# Fitting a minibinder to an arginine-rich surface of YdaF

Arginines make a demanding surface: their charged tips invite acidic partners, while their long stems offer room for nonpolar packing. The site on YdaF, a putative bacterial ribosomal N-acetyltransferase, combines several arginines with a glycine-rich loop whose backbone lies exposed. A binder has to accommodate both.

The target sequence: MTSPAFDRIALPLRTERLIVRASTSADSDAVWRYRRLDEVHQWLTTAPADAEGFRAHFADPERLALTLLVELPGVGVIGDIMLRVEDAWSQAEVRPQAEGVQAELGWAMDPAQQGRGYATEAVRAVMAACFTELGLRRVSAGCFAANEPSWRMMERLGMRREEHSRRTALHRSGEWMDGMNYGLLAEEWRSLTD

The starting minibinder, 84 residues long: PWKVWDLLVKAYTAIAEEDGTDDDKETHELLFEKFGLDYEEFLKWRKENNLDDDMMDLVLDYLMENPDKMEKFMKGAKKYLEER

The two are predicted to dock like this:
């Protein structure tokens, strides 16, 4: 089942080099190929122990509804992007006006395809769709503060650091780590693309 | 930065097509050479700052930190792509 948000985007998105499309349960093995790697899942929410557990997790309809895949023609799937449309916080009396007006983005890429700027290219395309096709007012992204490549990429995308939180996140190592959160408003995005 | 990134991707892609190589290192070197930029200086900068990140993204960072190099790149890349 496709997310209502994905129905409002003209998928697939096409960039200079990439295709970004909705996921299907059949994509699980292609995504597992890189998500099974320690360097990929060390900063990600889940680290499934094997391909079977991952396949079940990946095929969950709620997860599929939020998951876009990044394809490199001639190679195949090289990454995935989470796009979660969400409500903004609001006072109770105006909650309907705050429903579905922003999105959180997350991403993971095959390290075999690093060095060519594919992650930045793909996420920029998804951000553009968020602002132009979904009409969102804001996008956000977060990561462990120790995941420097991730928040550096957020800065390259033109996002502003909004929060550096102290020891709010428990890492699988048992360590309480800092978090980083970034945001970008539609009007800021328009300035970046002029 | 989005305009610079767009130009960088187009220049990188065009150079890769002309060279016919899949080797990222050769393409990055050729990009620097084509636009009169010092690739070894870039690698030294990367090492001195302990940057372990996507090389193309690091090229953007490098240009953003060095306005003279950015100007040289932008001017050369626009001309190169217009003449193709």
């Amino acid at each position: 089942m496709t997310s209502p948000a994905f129905d409002r985007i003209a998928l697939p998105l096409r960039t200079e080099r990439l295709i970004v499309r909705a996921s299907t349960s059949a994509d699980s093995d292609a995504v597992w190929r890189y998500r099974r790697l320690d360097e990929v899942h060390q900063w990600l929410t889940t680290a499934p122990a094997d391909a079977e557990g991952f396949r079940a997790h990946f095929a969950d309809p709620e997860r599929l509804a939020l998951t876009l895949l990044v394809e490199l023609p001639g190679v195949g799937v090289i990454g995935d992007i989470m796009l979660r449309v969400e409500d903004a916080w609001s006072q109770a009396e105006v909650r309907p006006q705050a429903e579905g007006v922003q999105a959180e983005l997350g991403w993971a890429m095959d390290p075999a395809q690093q060095g060519r700027g594919y992650a930045t290219e793909a996420v920029r395309a998804v951000m553009a769709a968020c602002f132009t096709e979904l009409g969102l007012r804001r996008v956000s992204a977060g990561c462990f503060a120790a995941n420097e490549p991730s928040w550096r990429m957020m800065e390259r995308l033109g996002m502003r650091r909004e929060e550096h939180s102290r020891r709010t996140a428990l890492h699988r190592s048992g360590e309480w780590m800092d978090g980083m959160n970034y945001g970008l408003l539609a009007e800021e995005w328009r300035s970046l693309t002029d | 930065p989005w305009k610079v990134w767009d130009l960088l991707v187009k220049a990188y892609t065009a150079i890769a097509e002309e060279d016919g190589t899949d080797d990222d290192k050769e393409t990055h070197e050729l990009l620097f050479e084509k636009f009169g930029l010092d690739y070894e200086e870039f690698l030294k900068w990367r090492k001195e700052n302990n940057l372990d990140d996507d090389m193309m993204d690091l090229v953007l960072d490098y240009l953003m930190e060095n306005p003279d190099k950015m100007e040289k790149f932008m001017k050369g890349a626009k001309k190169y792509l217009e003449e193709r």

All structures and binding effects described here were computed, and none was measured.

Initially, the binder's first helix lay against the target's Arg17, Thr120 and Arg124. Binder Asp54 and Met56 met the target's Gly115–Gly117 loop, while binder Asp53, Asp57 and Asp61 surrounded target Arg156. Each design below altered the best binder so far, the incumbent, and was compared with it.

## Trp5→Phe

Predicted affinity increased greatly with Trp5→Phe. In the binder's first helix, tryptophan had packed against target Gly117, Thr120 and Arg124; phenylalanine kept the first two and exchanged Arg124 for Glu121.

Elsewhere, binder Asp52 gained a salt bridge to target Arg152, and binder Asp53 and Met55 gained packing, although Trp2 lost some. The smaller ring may have let the whole binder settle more comfortably. This design became the incumbent.

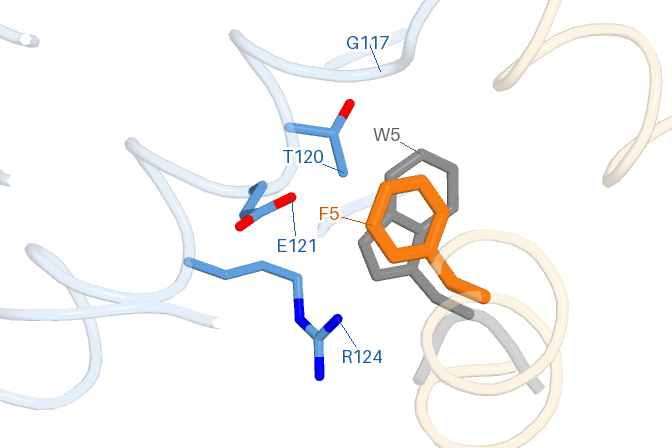
Trp5→Phe beside target Gly117, Thr120, Glu121 and Arg124, with the old side chain gray, the new one orange and target residues blue. Each close-up shows one of several predicted models, with close polar atoms joined by dashes; the discussion ignores those that don't recur across predictions.

## Phe5→Tyr/Asp57→Tyr

Phe5→Tyr/Asp57→Tyr was predicted to be highly damaging. The binder could no longer be placed reliably, so its new contacts were unknown. Asp57, in the binder's fourth helix, had hydrogen-bonded to target Thr120 and formed a salt bridge with Arg156. A bulky, neutral ring there could have been responsible, as could the extra hydroxyl at position 5.

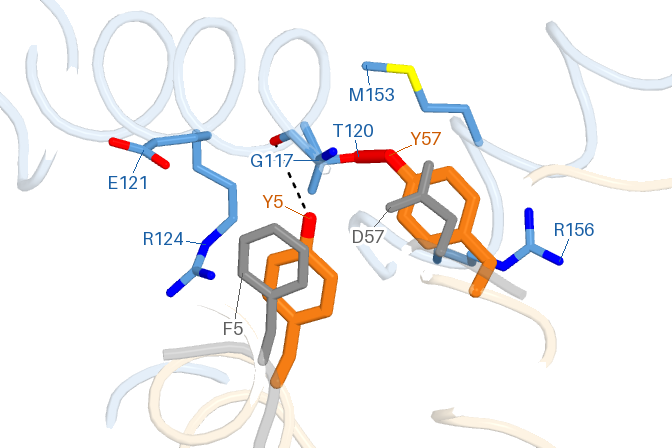
Phe5→Tyr/Asp57→Tyr with target Gly117, Thr120, Glu121, Arg124, Met153 and Arg156.

## Asp24→Pro

Asp24→Pro, in the binder's second helix, was predicted to be advantageous. The aspartate had paired with target Arg116 at the start but had no persistent contact in the incumbent. Proline packed against target Gly115 and Arg116, and its compact, rigid ring plausibly suited that exposed loop. Although binder Met56 lost its backbone hydrogen bond to target Gly115, the substitution was carried forward.

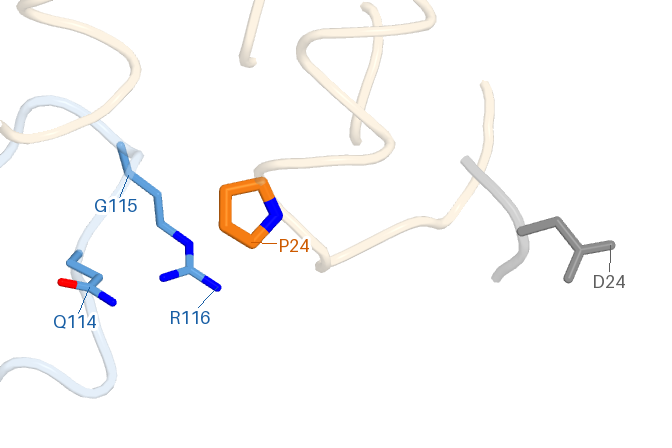
Asp24→Pro near target Gln114, Gly115 and Arg116, with the old binder laid onto the new pose.

## Thr27→Ile

Thr27→Ile left predicted affinity essentially unchanged. Neither residue at this second-helix position made lasting contact with the target, so the added hydrophobic surface apparently had nothing there to engage. The incumbent stayed.

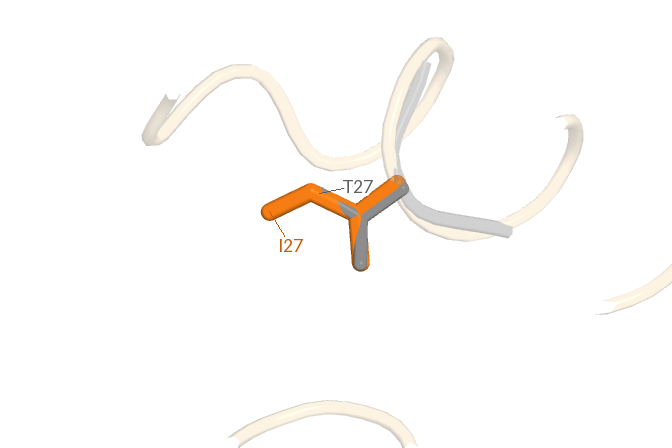
Thr27→Ile, with no target residue close enough to draw.

## Trp2→Ser/Asp57→Ser

Predicted affinity decreased sharply with Trp2→Ser/Asp57→Ser. Binder Trp2 had rested on target Arg124 and Leu157, whereas serine only grazed Arg124. Ser57 still touched target Arg156 but lacked both the salt bridge and the hydrogen bond to Thr120.

Binder Asp52 and Asp53 also lost their salt bridges to target Arg152, though Met56 recovered its backbone bond. With a large ring and a charge removed together, the cost could not be assigned to either.

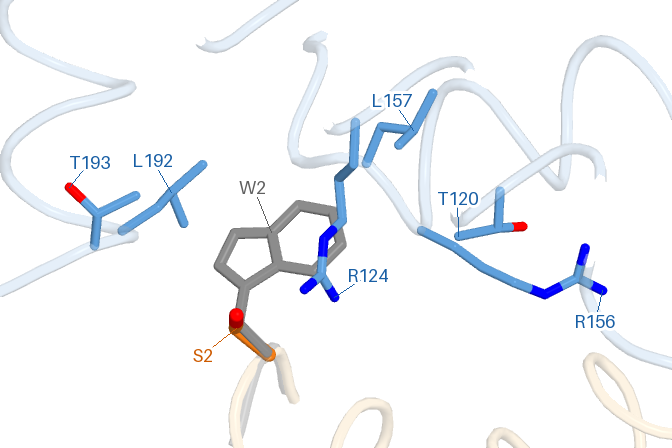
Trp2→Ser, one of the paired substitutions, near target Arg124, Leu157 and Thr193.

## Asp52→Asn/Met64→Lys

Asp52→Asn/Met64→Lys was predicted to be tolerated, without displacing the incumbent. In the loop before the binder's fourth helix, asparagine traded the salt bridge to target Arg152 for glancing contact with Pro149 and Arg152. Position 64, within that helix, had no consistent target contact either way. The lost ion pair appeared to be worth little.

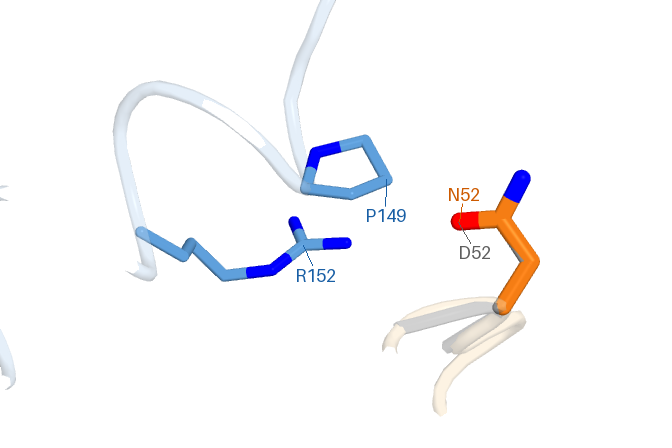
Asp52→Asn, one of the paired substitutions, beside target Pro149 and Arg152.

## Pro1→Met/Tyr39→Phe

With Pro1→Met/Tyr39→Phe, predicted affinity increased. The binder's N-terminal proline had made no stable contact, but the longer, flexible methionine reached target Arg156 and packed against it. Position 39, in the third helix, engaged the target in neither form. Binder Met56 also regained its backbone hydrogen bond to target Gly115.

The new packing offered a plausible explanation, but an indirect contribution from Phe39 remained possible. Both substitutions entered the incumbent.

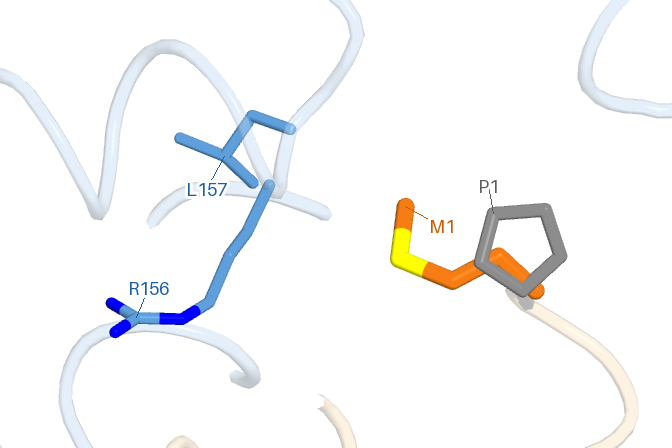
Pro1→Met, one of the paired substitutions, near target Arg156 and Leu157.

## Asp53→Thr

Asp53→Thr was predicted to be damaging. This binder loop aspartate had packed against target Pro149 and Arg156 and formed salt bridges with both Arg152 and Arg156. Threonine merely brushed Pro149 and Arg156.

Binder Leu60 gained packing on target Arg156, but Asp61 lost its own, and Asp52 lost its salt bridge. A carboxylate shared between two arginines was probably hard to replace with a neutral group.

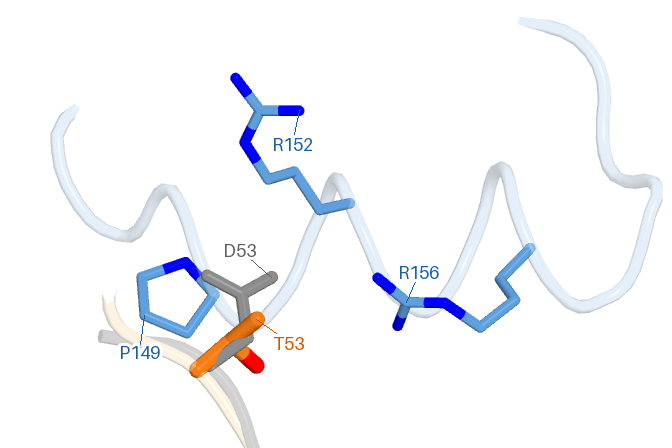
Asp53→Thr among target Pro149, Arg152 and Arg156.

## Trp2→Tyr/Asp61→Asn

A large decrease in predicted affinity followed Trp2→Tyr/Asp61→Asn. In this incumbent, binder Trp2 lay against target Arg124, Trp189 and Thr193. Tyrosine exchanged Trp189 for Leu157 and Leu192 and hydrogen-bonded to the Leu157 backbone, so it remained well engaged.

Asn61, in the binder's fourth helix, kept its packing on target Arg156 but lost the salt bridge, and binder Asp52 and Asp53 both let go of target Arg152. Weaker charge pairing was a reasonable suspect, though the ring swap could also have contributed.

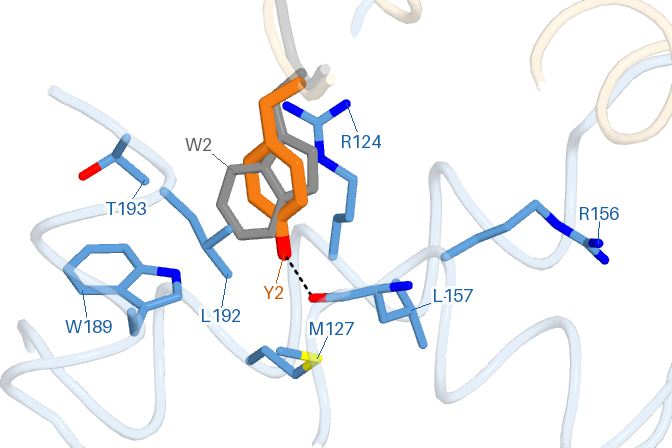
Trp2→Tyr, one of the paired substitutions, near target Arg124, Leu157, Trp189, Leu192 and Thr193.

## Asp52→Thr

Predicted affinity held about level with Asp52→Thr, and the incumbent was retained. Like asparagine, threonine gave up the salt bridge to target Arg152 and only skimmed that residue and Pro149. Tested alone, it strengthened the inference that the binder needed a charge less here than at neighboring position 53.

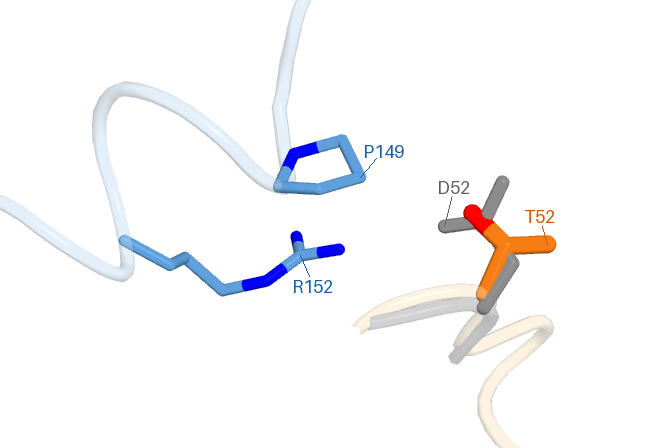
Asp52→Thr beside target Pro149 and Arg152.

## Phe5→Leu/Asp54→Asn

Phe5→Leu/Asp54→Asn was predicted to be severely damaging, and no dependable bound arrangement emerged. Binder Phe5 had packed on target Thr120 and Glu121, while Asp54 had hydrogen-bonded to the backbone of target Gly115, Arg116 and Gly117.

Asparagine resembles aspartate in shape but replaces one accepting oxygen with a donor, which could suit backbone NH groups poorly. Leucine, meanwhile, lacks a flat aromatic face. Either change might have unseated the binder.

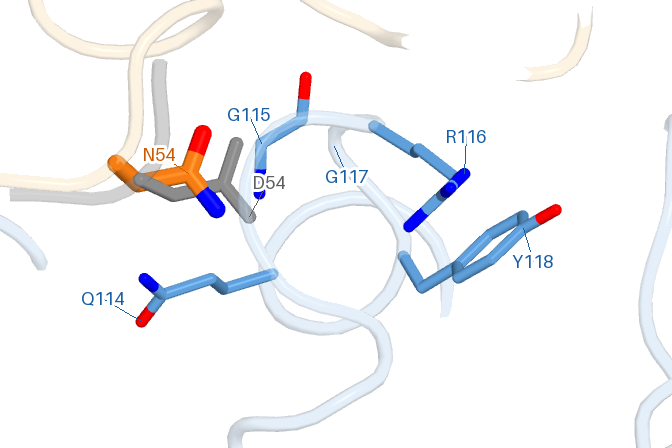
Asp54→Asn, one of the paired substitutions, at the target's Gln114–Tyr118 segment.

## Tyr12→Arg/Asp57→Glu

Predicted affinity decreased steeply with Tyr12→Arg/Asp57→Glu. Tyr12, in the binder's first helix, had packed against target Arg116. Arginine kept that contact but brought a positive charge close to target Arg17 and Arg116.

Glu57 preserved the aspartate's interactions with target Thr120 and Arg156. Repulsion at position 12 therefore seemed the likelier cause, although strain from the longer acid could not be excluded.

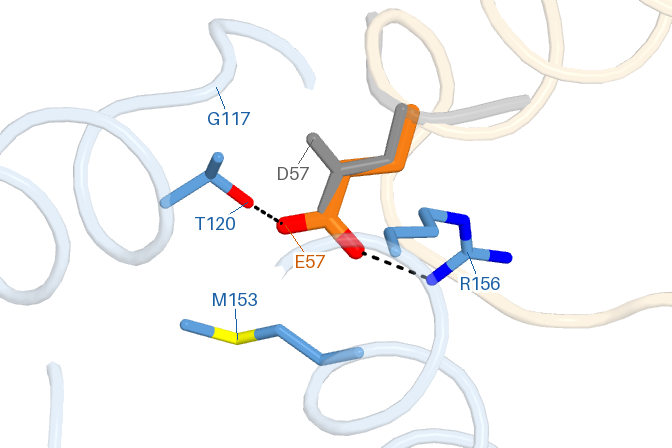
Asp57→Glu, one of the paired substitutions, near target Gly117, Thr120, Met153 and Arg156.

## Asp54→Tyr

Asp54→Tyr was predicted to be strongly damaging. The hydrogen bonds from this binder loop position to the target's Gly115–Gly117 backbone vanished, and the ring packed on target Pro149 instead. Binder Asp52 lost its salt bridge, and Asp53 its packing on target Arg156. An aromatic side chain apparently could not stand in for a small carboxylate nestled against the loop.

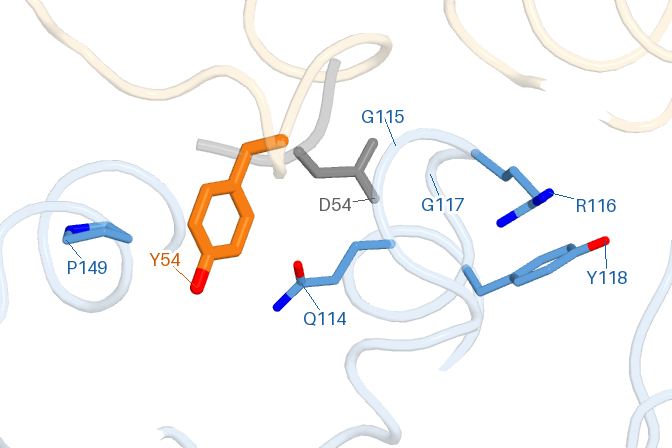
Asp54→Tyr with the target's Gln114–Tyr118 segment and Pro149.

## Asp19→Lys

The charge reversal Asp19→Lys was predicted to be tolerated, with no clear gain over the incumbent. Neither side chain at this first-helix position held a target contact. Positive charge was evidently acceptable here, probably because it stayed away from the target's arginines.

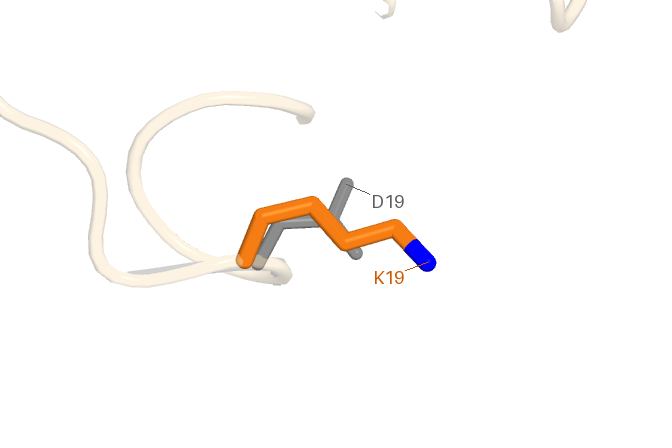
Asp19→Lys, with no target residue near enough to show.

## Asp54→Thr

Asp54→Thr brought a large decrease in predicted affinity. Threonine packed against target Gln114 but made none of the aspartate's hydrogen bonds to the loop backbone, and binder Asp52 and Asp53 lost the same contacts as with tyrosine. Since a small polar residue also fared poorly, excess bulk alone was an unlikely explanation. The carboxylate itself seemed to matter.

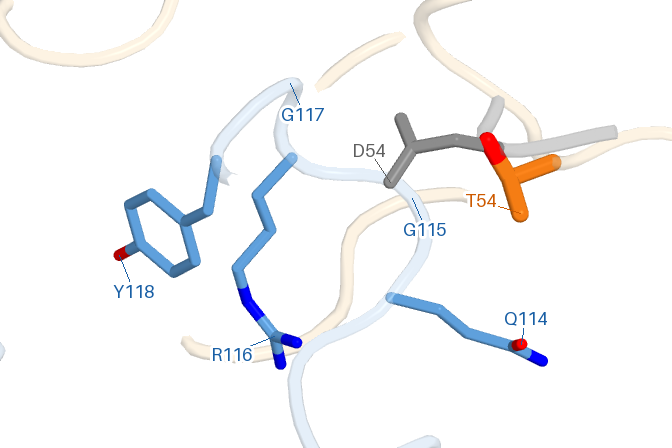
Asp54→Thr at the target's Gln114–Tyr118 segment.

## Asp22→Ser

Asp22→Ser made little difference to predicted affinity and was not adopted. This binder loop residue hydrogen-bonded to target Arg116 through its own backbone, and serine preserved the bond, which probably explained why the side chain mattered so little.

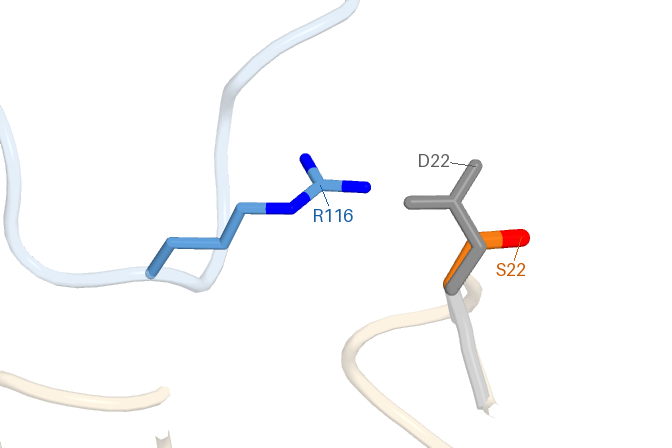
Asp22→Ser beside target Arg116.

## The resulting binder

The best design carried Pro1→Met/Trp5→Phe/Asp24→Pro/Tyr39→Phe. Its interface was modelled with confidence, and its predicted affinity was far higher than at the start.

Its sequence: MWKVFDLLVKAYTAIAEEDGTDDPKETHELLFEKFGLDFEEFLKWRKENNLDDDMMDLVLDYLMENPDKMEKFMKGAKKYLEER

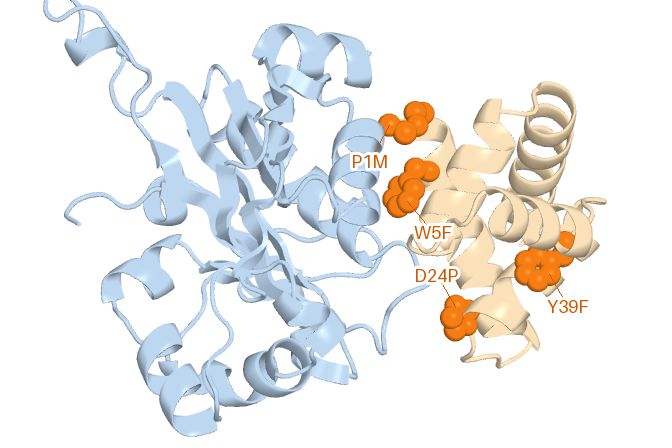
The final complex, with the target pale blue, the binder pale orange and the side chains that differ from the start as orange spheres.

## What this target wanted

The predictions favored aspartate at binder position 54 to grip the target's Gly115–Gly117 backbone, and at 53 to span target Arg152 and Arg156. They also supported acids at binder positions 57 and 61 facing Arg156, although these were altered only in paired substitutions.

For packing, they favored phenylalanine over tryptophan at binder position 5, against target Thr120 and Glu121, and proline at 24, against the loop. Keeping Trp2 on target Arg124 and Met1 on Arg156 also looked sensible, though neither was tested alone.

Binder positions 19, 22, 27, 52 and 64 accepted the changes tried. The models argued against neutralizing the central aspartates and, more tentatively, against placing positive charge beside the target's Arg17 and Arg116.